Biochemist: The target is a lipoyl-binding domain-containing protein from Actinomycetes.

Target sequence: MADFVIRIPRVSVAVSEAELVELLVESGQHVEEGTPIYVVATEKAEQEVEAGASGTVQWTAAAGGTYDIGVQIGVITS

Starting antibody Fv, numbered sequentially along each chain: VH: QVQLVQSGAEVKKPGASVKVSCKASGYTSNRYTMHWVRQAPGQGLEWMGRIYPSVNITKYAPRLQDRVTMTRDTSTSTVYMELSSLRSEDTAVYYCARRDLTQLDKEYWGQGTTVTVSS VL: DVVMTQSPLSLPVTLGQPASISCKSSQSLLNTFGTNMLNWFQQRPGQSPRRLIYEASKRSSGVPDRFSGSGSGTDFTLKISRVEAEDVGVYYCMQTVQFPYTFGQGTRLEIK

All structures and binding outcomes here are computed predictions, with no measurements behind them.

For the first candidate, how do heavy-chain R31->Y, heavy-chain I57->V and light-chain F99->I together change affinity for the target?

Structural biologist: They probably lower it sharply. In the parent sequence, heavy-chain R31 in CDR-H1 forms salt bridges with target E22 and E26, heavy-chain I57 in CDR-H2 rests on target V21, and light-chain F99 in CDR-L3 lies along target K44, A45 and E46. The candidate cannot be placed reliably on the target, and this comparison cannot divide the blame among its edits.

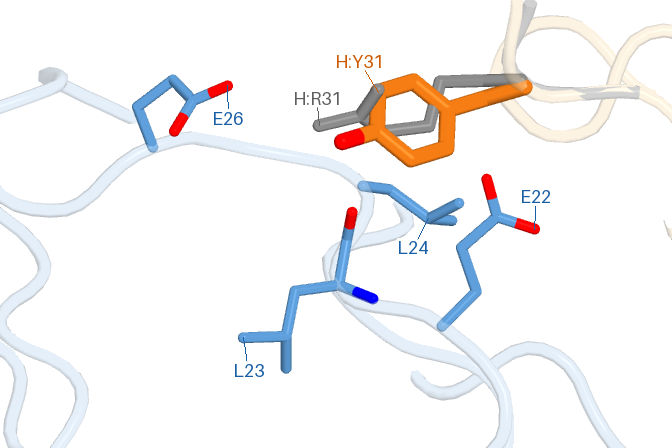
Heavy-chain R31->Y is overlaid on the parent pose near target E22, L23, L24 and E26, with the old side chain gray, the new one orange and target residues blue. Dashes in these pictures mark polar contacts in a single prediction; a bond that most other predictions lack is treated as absent in the text.

Biochemist: What is your best estimate of whether light-chain T32->S strengthens, weakens or preserves binding?

Structural biologist: It weakens it, by this estimate. This CDR-L1 threonine hydrogen-bonds to the backbone of target R10 and V11 and nestles against both and S12. Serine keeps only the bond to R10, and heavy-chain L101 also loses contact with target E48. Threonine's methyl group may supply packing and help orient its hydroxyl.

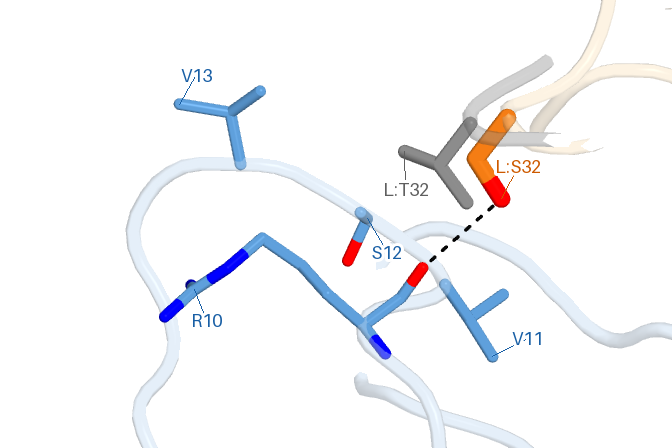
Light-chain T32->S is shown beside target R10, V11, S12 and V13.

Biochemist: What's the binding verdict on light-chain F33->M?

Structural biologist: Unfavorable: weaker predicted binding. The CDR-L1 ring sits against target P9, Q47 and V49, whereas methionine only grazes Q47. The pose shifts, and contacts elsewhere with target V11, E22 and E48 are lost. A flexible side chain seems a poor substitute for the flat ring, although both are hydrophobic.

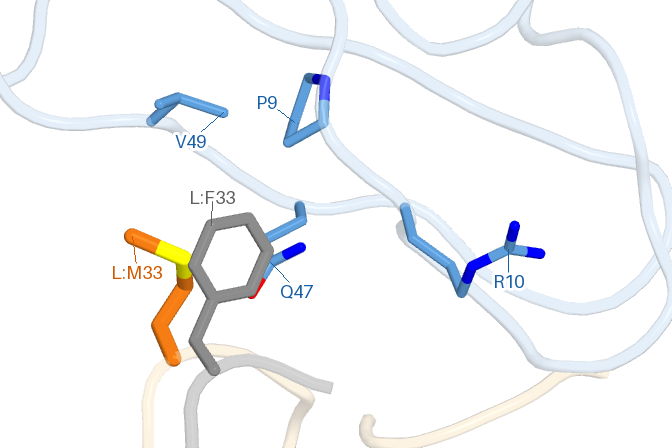
Light-chain F33->M is shown with target P9, R10, Q47 and V49.

Biochemist: Does binding rise after light-chain F99->T?

Structural biologist: No, it is predicted to fall steeply. Besides covering target K44 through E46, the phenylalanine makes a backbone-to-backbone hydrogen bond with K44. Threonine could in principle keep that bond, yet no dependable pose emerges, which suggests the large side chain matters.

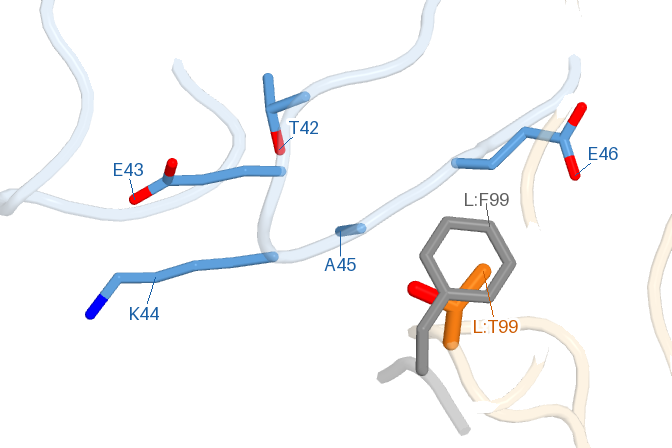
Light-chain F99->T appears alongside target T42 through E46.

Biochemist: What's the binding outcome of heavy-chain L101->A?

Structural biologist: A large predicted reduction. This CDR-H3 leucine reaches target L24, V39 and E48. With alanine, the complex is too uncertain to read, but a lone methyl group presumably cannot cover that partly hydrophobic patch.

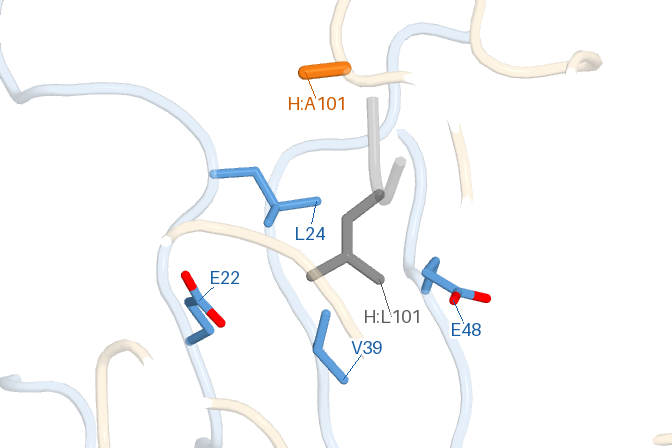
Heavy-chain L101->A is overlaid on the parent pose near target E22, L24, V39 and E48.

Biochemist: How does light-chain F99->I alone change affinity?

Structural biologist: It probably lowers it greatly, again leaving no trustworthy pose. Isoleucine is hydrophobic, but like threonine it branches near the backbone, and it may be unable to spread over target K44 through E46 as the ring does. This edit could account for the first candidate's decline, though that doesn't clear the other two.

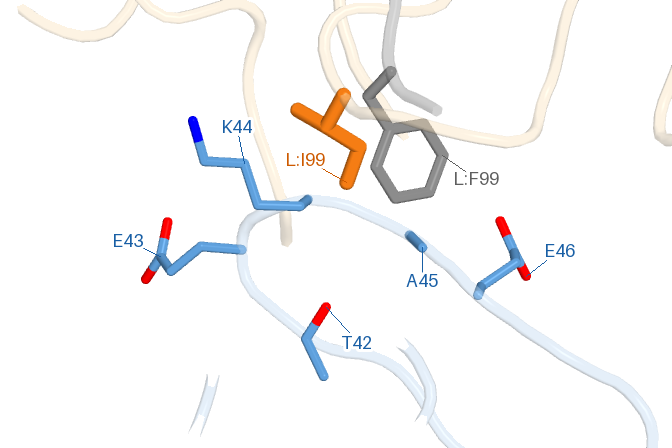
Light-chain F99->I appears alongside target T42 through E46.

Biochemist: Would you estimate that light-chain T32->F strengthens, weakens or preserves binding?

Structural biologist: It preserves it, by this estimate. The hydrogen bonds to the target backbone go, but the ring lies across target R10, V11 and S12 and extends to V13. Broader packing plausibly offsets the lost bonds. Without a clear gain, the parent sequence keeps threonine.

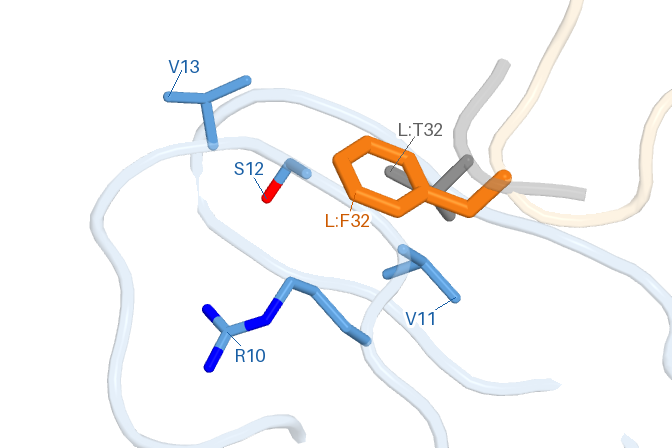
Light-chain T32->F is shown beside target R10, V11, S12 and V13.

Biochemist: What's the verdict on heavy-chain L101->V?

Structural biologist: Unfavorable: much weaker modelled binding. Valine still meets target L24 but no longer V39 or E48. Heavy-chain R31 also loses its packing against target E22, and light-chain T32 its bond to target V11. The position appears to need leucine's reach as well as its hydrophobicity.

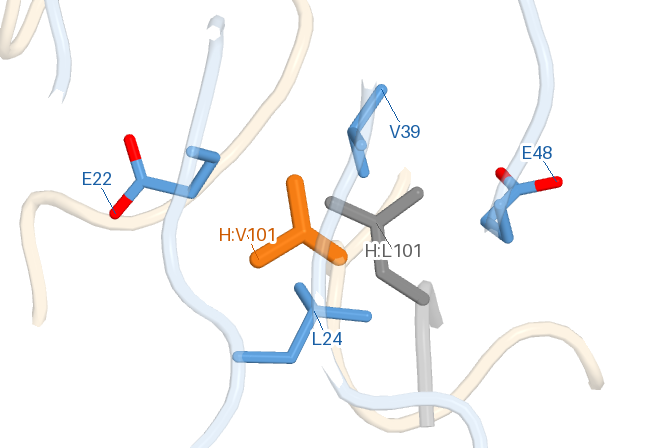
Heavy-chain L101->V is shown with target E22, L24, V39 and E48.

Biochemist: Does binding rise after heavy-chain R31->E?

Structural biologist: No, it is expected to fall a long way. Arginine pairs with target E22 and E26 and hydrogen-bonds to the backbone of target L23. Glutamate would bring a negative charge to that acidic patch, so repulsion is a likely cause, though there is no reliable structure to show it.

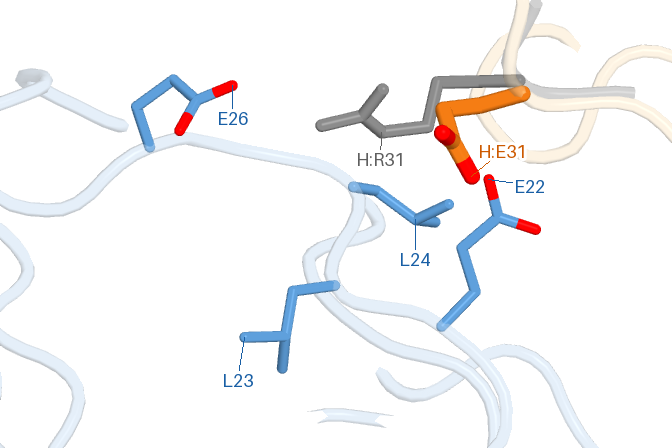
Heavy-chain R31->E is overlaid on the parent pose near target E22, L23, L24 and E26.

Biochemist: What's the outcome of heavy-chain L101->N?

Structural biologist: A large reduction in computed binding. Asparagine hydrogen-bonds to target E22 and touches E22 and L24, but gives up V39 and E48. Light-chain T32 also loses its bond to target V11. A new polar contact apparently cannot repay the lost packing, so the starting design remains the parent sequence.

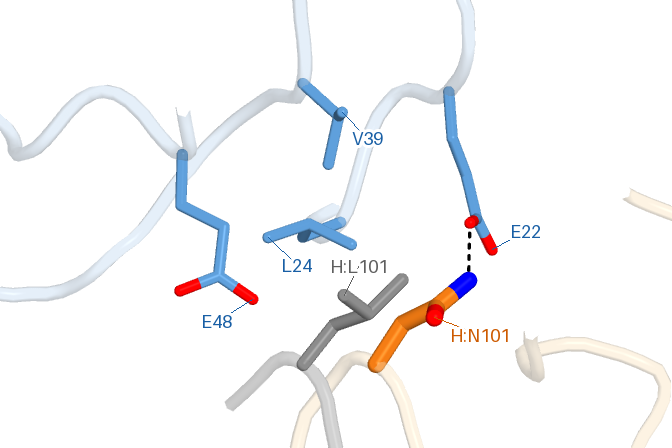
Heavy-chain L101->N is shown with target E22, L24, V39 and E48.

Biochemist: How does heavy-chain I57->N change affinity?

Structural biologist: It probably raises it. Isoleucine simply leans on target V21. Asparagine keeps that contact and adds a hydrogen bond to target E19, whose carboxylate suits an amide donor. The benefit likely comes from gaining a polar partner without surrendering the existing contact. This candidate becomes the parent sequence.

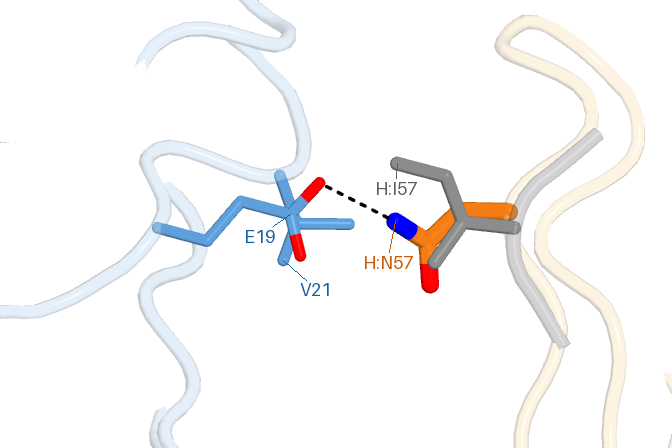
Heavy-chain I57->N is shown beside target E19 and V21.

Biochemist: By your best estimate, does heavy-chain R31->K strengthen, weaken or preserve binding?

Structural biologist: It strengthens it, by this estimate. In the current parent sequence, arginine pairs with target E26, touches L24 and bonds to the backbone of L23 and L24. Lysine forms its salt bridge with target E22 instead, lies against E22 and L24, and keeps the L23 bond. The shorter side chain may seat the positive charge more comfortably. This edit is carried forward too.

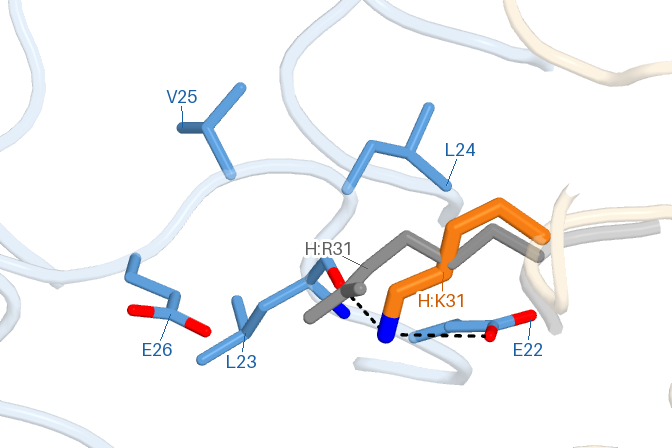
Heavy-chain R31->K appears alongside target E22 through E26.

Biochemist: What's the verdict on heavy-chain T102->Y combined with light-chain T32->V and F99->K?

Structural biologist: Unfavorable: far weaker predicted binding, with no credible pose. In the parent sequence, heavy-chain T102 in CDR-H3 only brushes target P36, while light-chain T32 bonds to the backbone of target R10 and V11. Valine lacks threonine's hydroxyl, and lysine replaces the light-chain F99 ring with a positive charge near target K44. Earlier candidates make losing that ring a suspect, but no edit is isolated here, and none is kept.

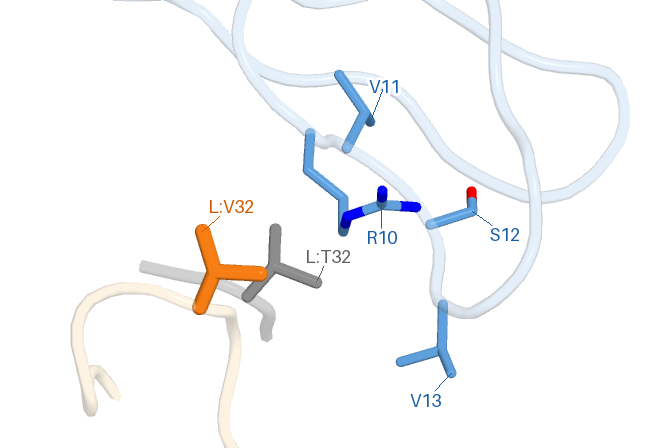
Light-chain T32->V is overlaid on the parent pose near target R10, V11, S12 and V13.

Biochemist: Does binding rise after light-chain F33->Y?

Structural biologist: No, it falls sharply in the prediction. Phenylalanine contacts target P9 and Q47 in the parent sequence, and tyrosine adds just a hydroxyl. That group might be crowded or buried without a partner, but the candidate has no settled placement, so contacts cannot explain the drop.

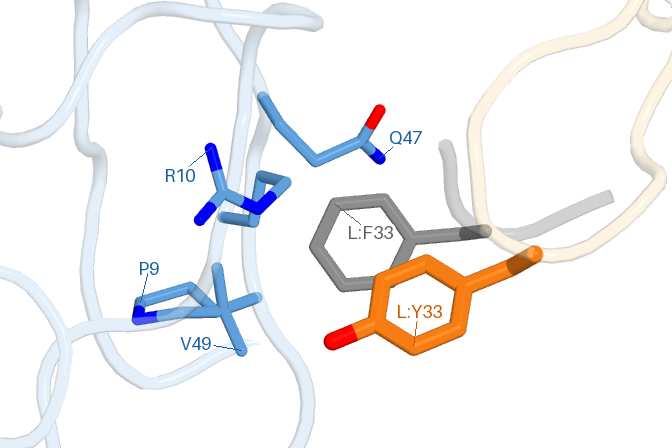
Light-chain F33->Y is overlaid on the parent pose near target P9, R10, Q47 and V49.

Biochemist: What's the binding outcome of light-chain T35->K, V97->F and Q98->E together?

Structural biologist: A predicted improvement. Light-chain T35 in CDR-L1 has no consistent target contact, whereas lysine forms a salt bridge with target E50. In CDR-L3, both before and after, position 97 only skims target K44 and A45, and position 98 only K44. Elsewhere, heavy-chain L104 gains contact with target E48 and light-chain F33 with target V11 and V49, while light-chain T32 loses its packing against target V11 and S12. The salt bridge is an appealing explanation, but the credit belongs to the set. All three enter the parent sequence.

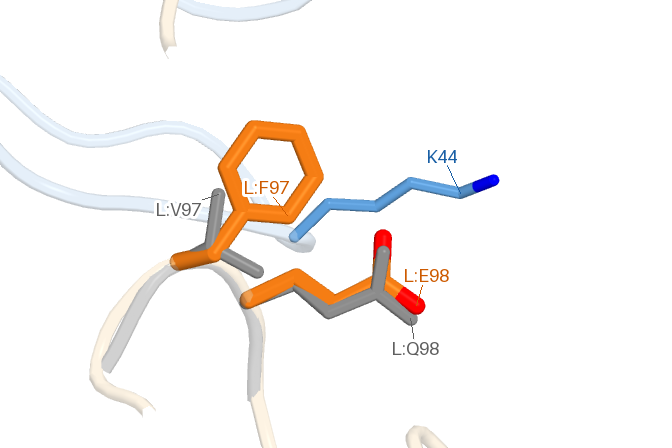
Light-chain V97->F and Q98->E are shown beside target K44.

Biochemist: How does light-chain M37->R change affinity?

Structural biologist: It probably leaves it about unchanged. This CDR-L1 methionine hardly reaches target Q47, while arginine hydrogen-bonds to Q47 and forms a salt bridge with target E48. Those additions don't explain a flat result, though the cost of stripping water from charged groups may cancel them. Methionine stays.

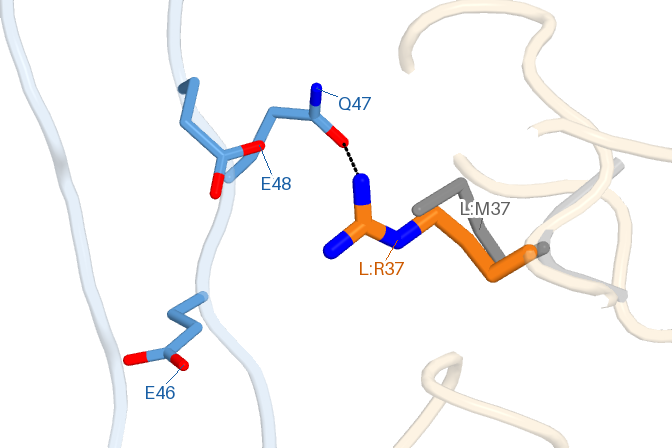
Light-chain M37->R is shown with target E46, Q47 and E48.

Biochemist: Which candidate is best overall?

Structural biologist: The one carrying heavy-chain R31->K and I57->N with light-chain T35->K, V97->F and Q98->E. It is predicted to bind far better than the start, and its interface is modelled with confidence.

Its sequence: VH: QVQLVQSGAEVKKPGASVKVSCKASGYTSNKYTMHWVRQAPGQGLEWMGRIYPSVNNTKYAPRLQDRVTMTRDTSTSTVYMELSSLRSEDTAVYYCARRDLTQLDKEYWGQGTTVTVSS VL: DVVMTQSPLSLPVTLGQPASISCKSSQSLLNTFGKNMLNWFQQRPGQSPRRLIYEASKRSSGVPDRFSGSGSGTDFTLKISRVEAEDVGVYYCMQTFEFPYTFGQGTRLEIK

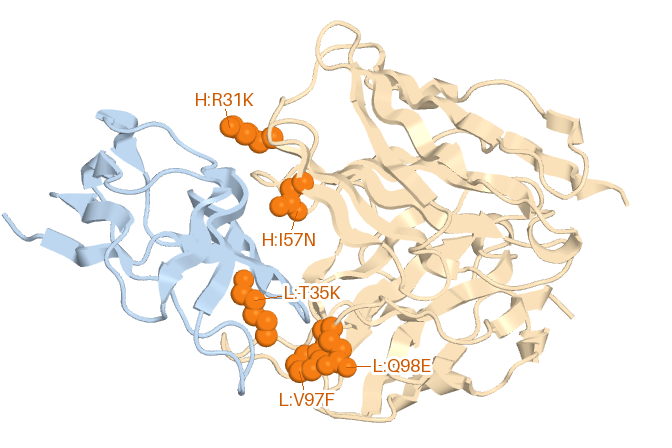
The whole final complex is shown with the target pale blue, the binder pale orange and side chains that differ from the start as orange spheres.

Biochemist: So what does this target want from a binder?

Structural biologist: The predictions favor closely fitted hydrophobic side chains: leucine at heavy-chain 101 against target L24, V39 and E48, phenylalanine at light-chain 33 against target P9, V11, Q47 and V49, and phenylalanine at light-chain 99 along target K44 through E46.

They also favor partners for the target's glutamates. Heavy-chain 31 does best with a positive charge, preferably lysine, near target E22, and heavy-chain 57 with asparagine bonding to target E19. Light-chain K35 meets target E50, though its support comes only from a combined change. Heavy-chain R50 and Y52 and light-chain Y101 all engage target E46, but no candidate varies them. Light-chain 32 accepts either threonine's hydrogen bonds or phenylalanine's broader packing, but does worse with serine.

The predictions argue against a negative charge at heavy-chain 31, a smaller or polar residue at heavy-chain 101, and replacing the ring at light-chain 33 or 99, where even tyrosine at 33 is costly. An extra hydrogen bond or salt bridge is no guarantee of better predicted binding, especially when it sacrifices hydrophobic contact.